# Binding a helical face of an Mth938-like protein

The target is an Mth938-like domain-containing protein from Hyphomicrobiales. The surface that the binder covers centres on one helix, where nonpolar side chains lie between a positively charged arginine and a negatively charged glutamate. Neighbouring strands and loops form the rim.

Target sequence: MSFSEDERHLPGRFAIDAYGDGGFRFGDLSHRGSLLALPSGMWAWRCGSPTDLDAAAFERVLQEAEAIDTLLIGTGADLAPLKRDLRQALREAGMVVEVMATGAAARTWNVLIAEERRVAAALLAVA

The binder is a 72-residue minibinder that meets this surface with its third and fourth helices and the loop between them.

Starting sequence: MTEEEKRRYLERMVARLSPELKRFHRAFVGLGVSLRTRTLFVEELLKAKSEAEAVAVGQAFLRPFEREAAAR

In silico complex, binder last:
């Protein structure tokens, strides 16, 4: 039984130990699908590709924006641009937005949480 | 591990980095980033699946420290 089928949220912020095969490993768990790593914990994320990245996809991020200085966005295997309106809305909420391929975002997340930074990550799963 | 053993470990890991990635480590030394954090950074770089991924990590991690230095 995988984490993603029965649990949508794991409280706590965890280093991402591995990514690929459509998911992520963290906190001794295998998570299938995309991931939101927020001040409130690790959340399943409905997005599967860069075309799914709209304001609704970031609703929970925006709800927690006051606790976030830097938002890392992992756009999949390769860097993909964010729509201008989305990037602007995230910045207007007070966050520095960093867009990169998912692997770089996951590794940057690991280092920034070790620095106890106010960081969040929205990570599209990759193969 | 003693502090000196930790420094030697880090030096060994840094030696495995490409010249471009070593520049990120040198920048973090100059910015006063702790031994612990630099060690974690270099370990994450060595796990990267490509040079391009590692460079992106370096750039993304460096940005907050440069911003803090500029604000002083």
């Amino acid at each position: 039984m995988s984490f993603s089928e029965d649990e949508r949220h794991l409280p706590g912020r965890f280093a991402i130990d591995a990514y690929g095969d459509g998911g992520f490993r963290f906190g001794d768990l295998s998570h299938r699908g995309s991931l939101l790593a927020l001040p409130s914990g690790m959340w399943a994320w409905r997005c599967g590709s860069p075309t799914d990245l709209d304001a609704a996809a970031f609703e929970r991020v925006l709800q927690e924006a006051e606790a976030i200085d830097t938002l890392l966005i992992g756009t999949g295997a390769d860097l993909a641009p964010l729509k201008r309106d989305l990037r602007q809305a995230l910045r207007e909420a007070g966050m520095v937005v960093e867009v990169m391929a998912t692997g770089a975002a996951a590794r940057t997340w690991n280092v920034l949480i070790a620095e106890e930074r106010r960081v969040a990550a929205a990570l599209l799963a990759v193969a | 591990m003693t502090e000196e053993e930790k420094r030697r470990y880090l030096e060994r890991m840094v030696a495995r980095l490409s010249p471009e990635l070593k520049r990120f480590h040198r920048a973090f030394v100059g910015l006063g980033v702790s031994l612990r954090t630099r060690t974690l950074f270099v370990e994450e770089l060595l796990k990267a699946k490509s040079e391009a991924e590692a460079v992106a990590v370096g750039q993304a991690f460096l940005r907050p420290f440069e911003r803090e230095a500029a604000a002083r």

All structures here, and all verdicts on whether binding rises, falls or holds steady, come from computation rather than measurement. Each design is built from and compared with the best one so far, called the template. Changes always refer to binder residues.

## The central helix and its flanks

The Phe61Trp design is predicted to associate with the target far less readily than the template. Phe61, on binder helix 4, rests against target Val111, Leu112 and Glu115. With tryptophan there, the binder cannot be placed reliably. Both side chains are aromatic, so the likely difficulty is fitting the larger double ring.

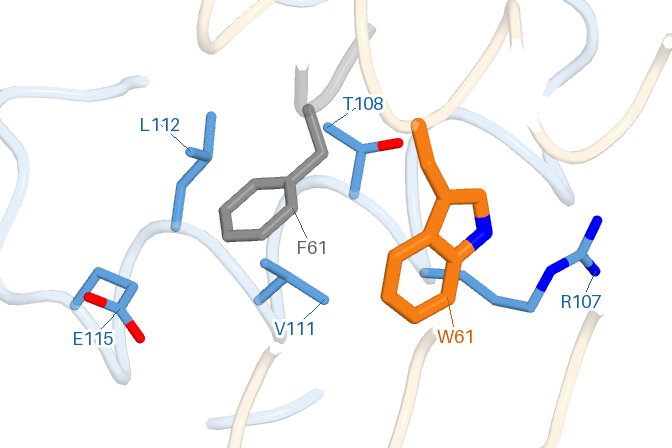
Phe61Trp, with the old side chain in gray, the new one in orange, and target Arg107, Thr108, Val111, Leu112 and Glu115 in blue. The close-ups each come from a single predicted structure, whose polar contacts are dashed; a bond that most other predictions lack is treated as absent in the text.

Following Arg36Leu+Lys47Met, the modelled complex is far less stable. On binder helix 3, Arg36 hydrogen-bonds to the backbone of target Ala114, while Lys47 bonds through its own backbone to target Arg107. No dependable bound arrangement remains. Leucine has no side-chain donor, whereas methionine could keep a backbone bond, so position 36 is the likelier cause, although neither change is tested alone.

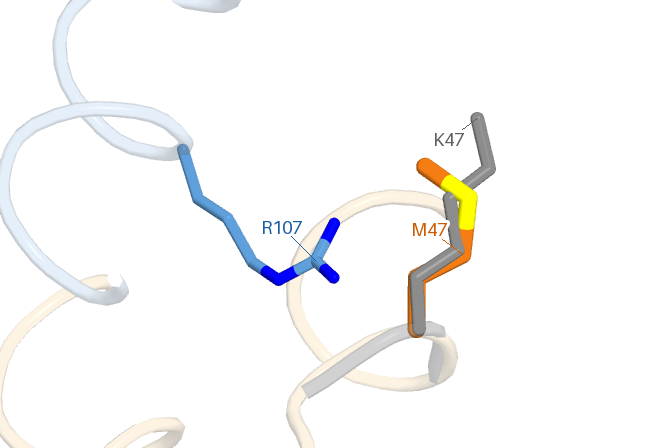
Lys47Met beside target Arg107, with the variant laid onto the template's pose.

If the binder is given Glu44Gln+Phe61His, it will likely bind far worse. Glu44, on binder helix 3, forms a salt bridge with target Arg107, hydrogen-bonds to Asn110 and lies against Val111. Glutamine removes the charge, while histidine puts a smaller, more polar ring at the largely nonpolar site of binder Phe61. Either could explain why the binder's placement becomes uncertain.

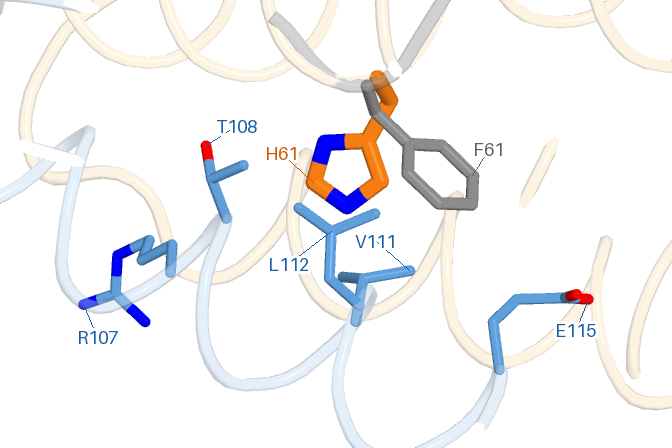
Phe61His superimposed on the template's pose, among target Arg107, Thr108, Val111, Leu112 and Glu115.

With Glu44Lys+Lys47Trp, predicted affinity falls far below the template's. Lysine brings a positive charge to where glutamate pairs with target Arg107, and tryptophan adds bulk near that same arginine. Repulsion and crowding are both plausible, but no convincing complex emerges and their effects cannot be separated.

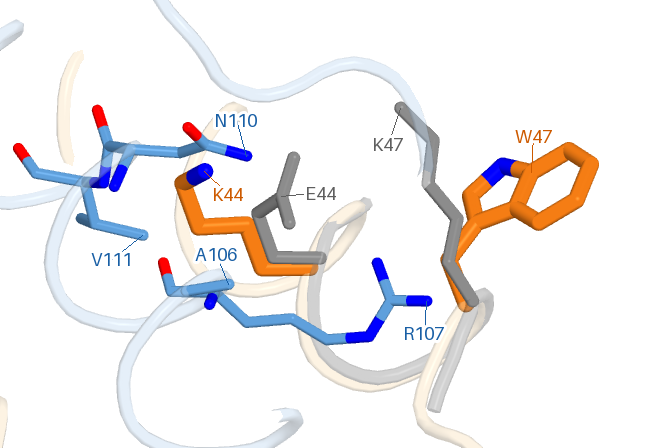
Glu44Lys+Lys47Trp overlaid on the template's pose, near target Ala106, Arg107, Asn110 and Val111.

## Around the two contact helices

Adding Phe28Trp should make binding weaker. Neither ring at this position on binder helix 2 keeps contact with the target, yet the binder shifts. Its Phe41, Lys47 and Phe61 gain packing against target Val111, Arg107 and Thr108, respectively. Meanwhile, binder Lys47 loses its backbone hydrogen bond, Lys49 leaves target Tyr19, and Glu53 leaves target Gly103. The larger ring may act indirectly, by altering how the binder's helices fit together.

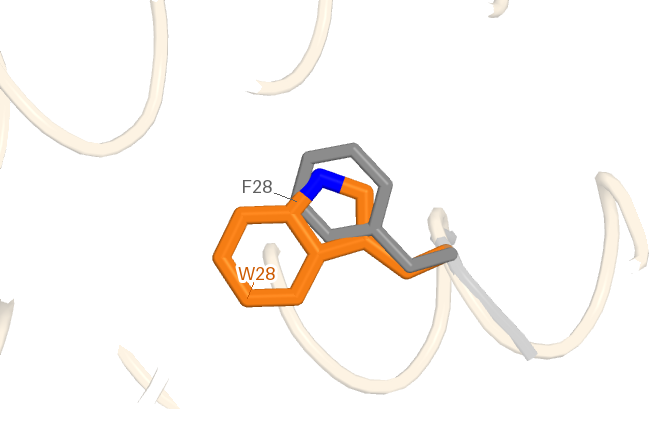
Phe28Trp, with the old binder laid onto the new pose and no target residue near enough to draw.

The Ala48Ile+Arg67Lys design is expected to associate far less readily than the template. Ala48, in the binder's loop, only grazes target Arg107, and Arg67, on helix 4, leans on target Val96. The variant has no well-defined position on the target. A branched side chain might strain the loop, but these modest contacts do not explain so large a loss.

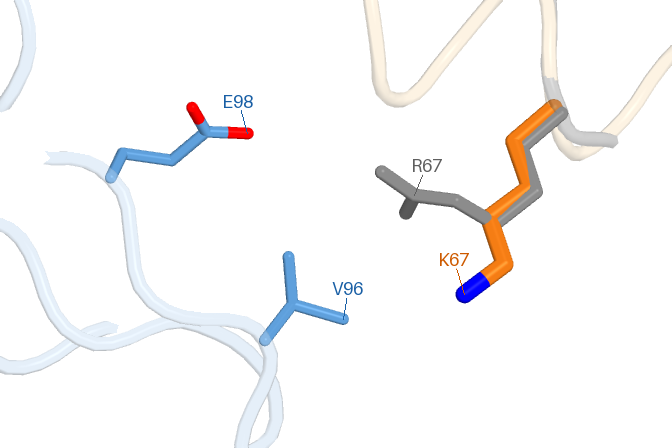
Arg67Lys near target Val96 and Glu98, with the variant placed in the template's pose.

Following Val57Ser, the computed complex is about equally stable, and the template keeps its valine. Val57, on binder helix 4, sits against target Ala104, while serine brushes Ala104, Arg107 and Thr108. Since a small polar residue serves about as well, valine's nonpolar contact probably contributes little.

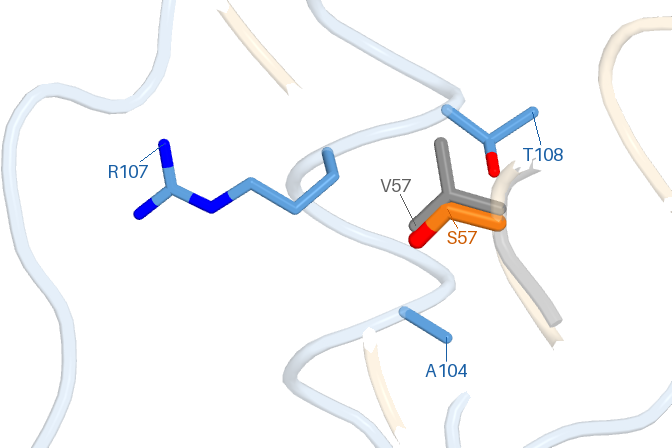
Val57Ser facing target Ala104, Arg107 and Thr108.

Given Glu44Gln+Arg67Phe, the binder will likely hold the target far less well. Glutamine cannot keep the salt bridge to target Arg107, phenylalanine replaces the arginine beside target Val96, and no trustworthy binding mode results. Every design that removes the charge of binder Glu44 fares badly, which suggests that the bridge matters, though each also carries a second change.

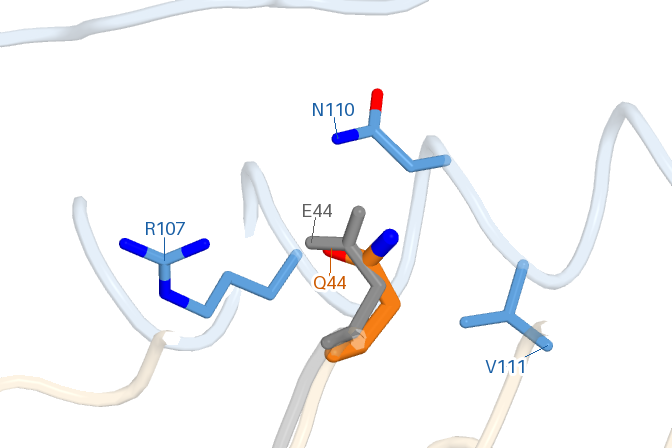
Glu44Gln laid onto the template's pose, beside target Arg107, Asn110 and Val111.

With Lys49Gly, predicted affinity decreases. Lys49 reaches from the binder's loop to lie against target Tyr19, and glycine makes no lasting contact. The methylene groups of lysine suit an aromatic neighbour, so lost packing is a reasonable explanation. Glycine may also loosen the loop.

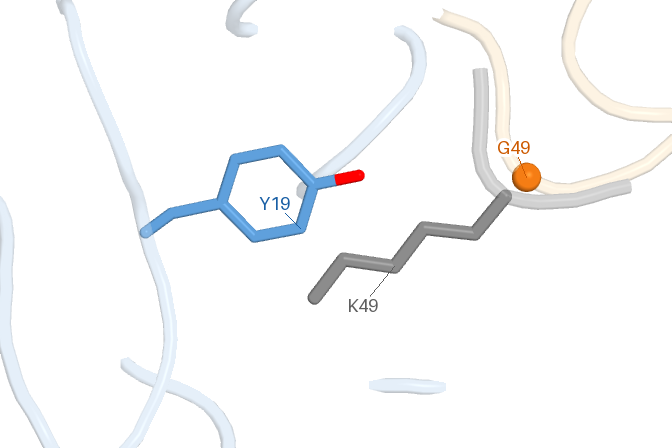
Lys49Gly next to target Tyr19.

## From the acidic end of the helix to the strands

Adding Thr37Arg+Ala60Tyr should make binding much tighter, and this design replaces the starting sequence as the template. On binder helix 3, Thr37 hydrogen-bonds to target Glu115; arginine keeps the packing there and forms a salt bridge, despite approaching the like charge of target Arg117. On helix 4, Ala60 touches target Met100 and Thr108, whereas tyrosine spans Glu98, Thr108 and Leu112.

Elsewhere, binder Leu40 gains contact with target Ala114, and Phe61 with target Thr108. Binder Arg63 and Arg67 lose their packing against target Glu98 and Val96, and Glu68 loses its salt bridge to target Arg117. Charge pairing and fuller packing plausibly outweigh these losses, but the gain can be credited only to the pair.

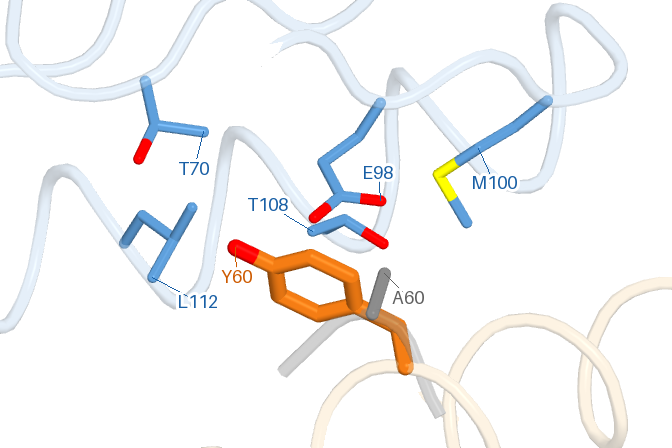
Ala60Tyr among target Thr70, Glu98, Met100, Thr108 and Leu112.

The Lys49Ile+Glu53Lys design is predicted to associate far less readily than this template. Binder Lys49 here both touches target Tyr19 and hydrogen-bonds to its backbone. Glu53, on binder helix 4, hydrogen-bonds to that tyrosine, lies against target Gly103 and Ala104, and pairs with Arg107. The variant finds no clear seat, perhaps because isoleucine lacks lysine's amino group and the reversed charge at 53 repels the arginine.

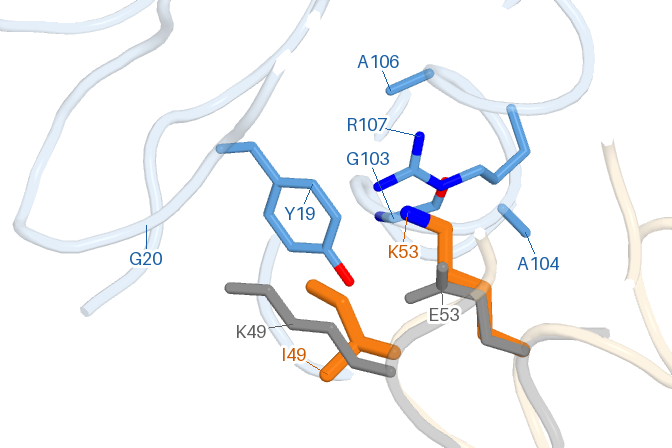
Lys49Ile+Glu53Lys overlaid on the template's pose, near target Tyr19, Gly103, Ala104 and Arg107.

Following Tyr60Asn, the modelled complex is far less stable. Binder Tyr60 stretches from Glu98 on a target strand to Thr108 and Leu112 on the target helix. With asparagine, the bound geometry is unresolved. This single change supports an important role for tyrosine, probably because a short amide cannot cover the same surface.

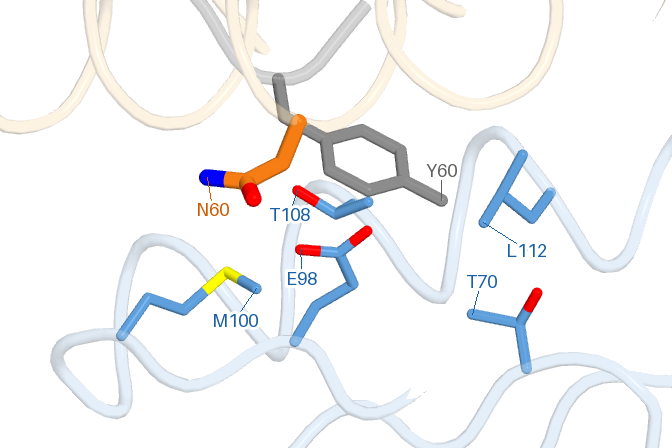
Tyr60Asn with target Thr70, Glu98, Met100, Thr108 and Leu112.

If the binder receives Val57Lys, it will likely bind far worse. Valine now contacts target Arg107 as well as Ala104, and lysine leaves the binder without a reliable placement. Since serine is tolerated in the earlier template, the trouble is probably lysine's length or its positive charge beside the arginine, rather than polarity alone.

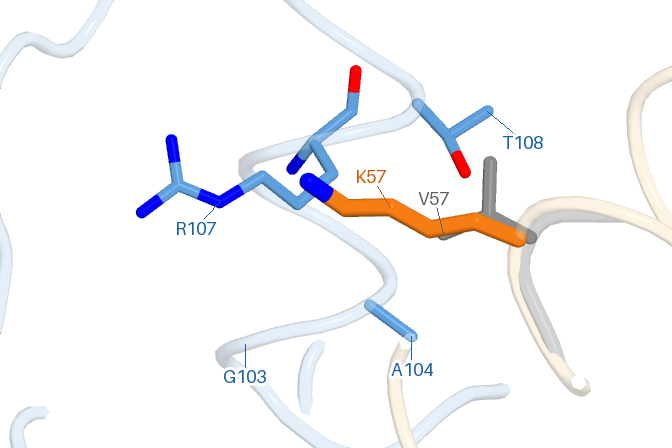
Val57Lys superimposed on the template's pose, by target Gly103, Ala104, Arg107 and Thr108.

## The nonpolar patch around target Val111 and Leu112

With Phe41Val, predicted affinity increases, and the change joins the template. Phe41, on binder helix 3, only skims target Val111, while valine settles against it. Neighbouring binder Leu40 also gains contact with target Val111 and Glu115. A smaller side chain can thus improve packing, here perhaps by letting the helices fit more closely.

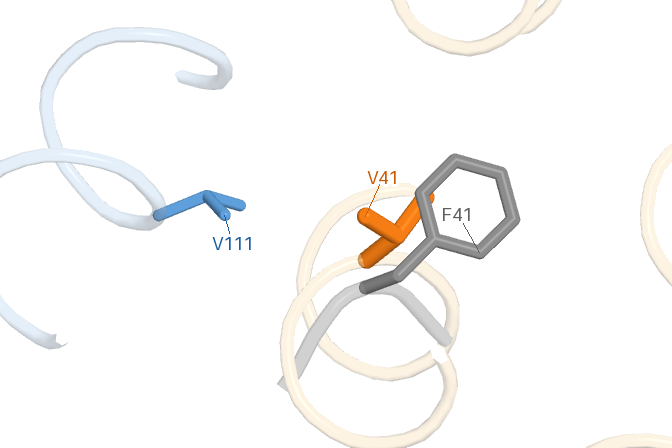
Phe41Val beside target Val111.

Adding Leu40Ile should weaken binding. Leucine, on binder helix 3, meets target Val111, Ala114 and Glu115; isoleucine keeps the valine and alanine contacts but misses the glutamate. The two residues are isomers, so shape is the likely cause. Isoleucine branches nearer the backbone and is also generally less favorable in a helix.

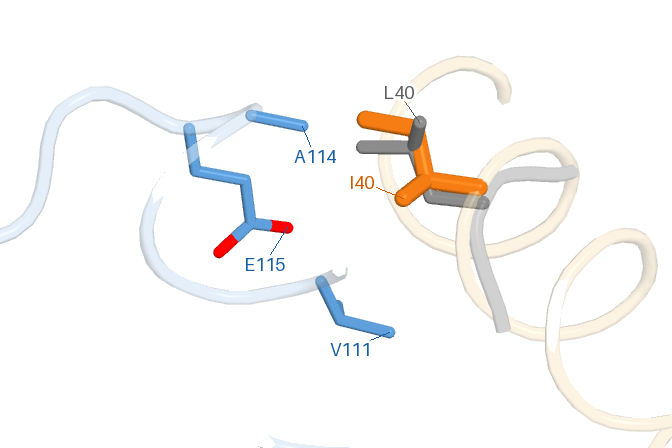
Leu40Ile facing target Val111, Ala114 and Glu115.

The Tyr60Asn design, built this time on the template containing Val41, is expected to associate less readily. Tyrosine contacts target Leu72, Glu98, Thr108 and Leu112. Asparagine instead touches target Met100 and hydrogen-bonds to Thr108. The penalty is smaller than before, but the new hydrogen bond apparently does not repay the loss of the ring's broad packing.

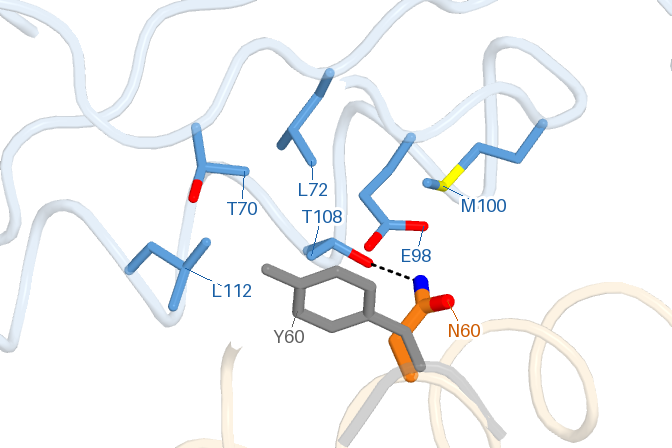
Tyr60Asn among target Thr70, Leu72, Glu98, Met100, Thr108 and Leu112.

Following Pro64Leu, the computed complex is more stable, and the change is kept. Proline, on binder helix 4, has no persistent target contact, and leucine makes only glancing ones with target Leu112 and Arg117. Elsewhere, binder Arg37 gains packing against target Glu115, Tyr60 reaches target Met100, and Glu68 recovers its salt bridge to target Arg117. Binder Leu40 loses target Val111 and Glu115. Because proline interrupts a helix's backbone hydrogen bonds, the benefit may come mainly from a more regular helix 4.

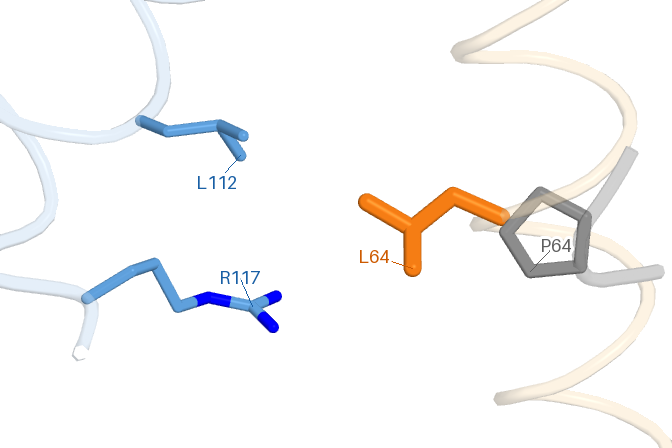
Pro64Leu near target Leu112 and Arg117.

## The interface as a whole

The best design overall carries Thr37Arg+Phe41Val+Ala60Tyr+Pro64Leu. It is predicted to bind far better than the starting sequence, and its interface is modelled with confidence.

Final sequence: MTEEEKRRYLERMVARLSPELKRFHRAFVGLGVSLRRRTLVVEELLKAKSEAEAVAVGQYFLRLFEREAAAR

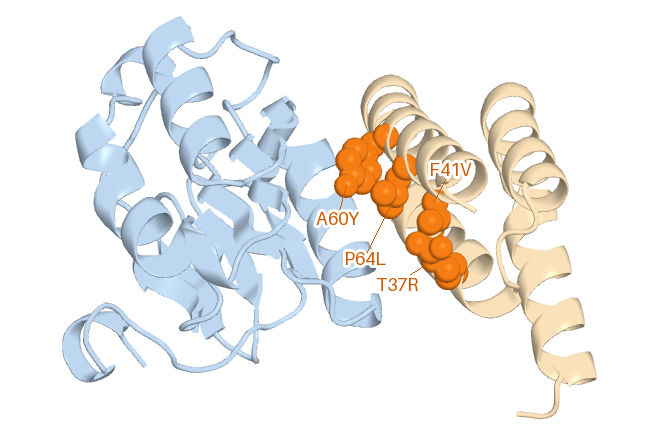
The final complex, with the target in pale blue, the binder in pale orange, and side chains that differ from the start as orange spheres.

The predictions favor a binder that closely covers the nonpolar middle of the target helix. Binder Tyr60 spans helix and strands, Phe61 lies over target Thr108, Val111 and Leu112, and Leu40 and a compact Val41 meet target Ala114 and Val111. Binder position 57 accepts a small side chain, polar or not, and position 64 does better with helix-friendly leucine than with proline.

Around this centre, the favored designs complement the target's charges. Binder Glu44 and Glu53 pair with target Arg107, Arg37 with target Glu115, Arg63 with target Glu98, and Glu68 with target Arg117, while Arg36 bonds to the backbone of target Ala114. None of these binder residues is changed alone, so their individual worth is inferred. Binder Lys49, beside target Tyr19, has more direct support.

The predictions disfavor positive charge at binder positions 44, 53 and 57, tryptophan at 28 or 61, asparagine at 60, isoleucine at 40 and glycine at 49. They point to side chains sized for their sites, with a broad ring over the junction of helix and strands, and acids facing the target's central arginine.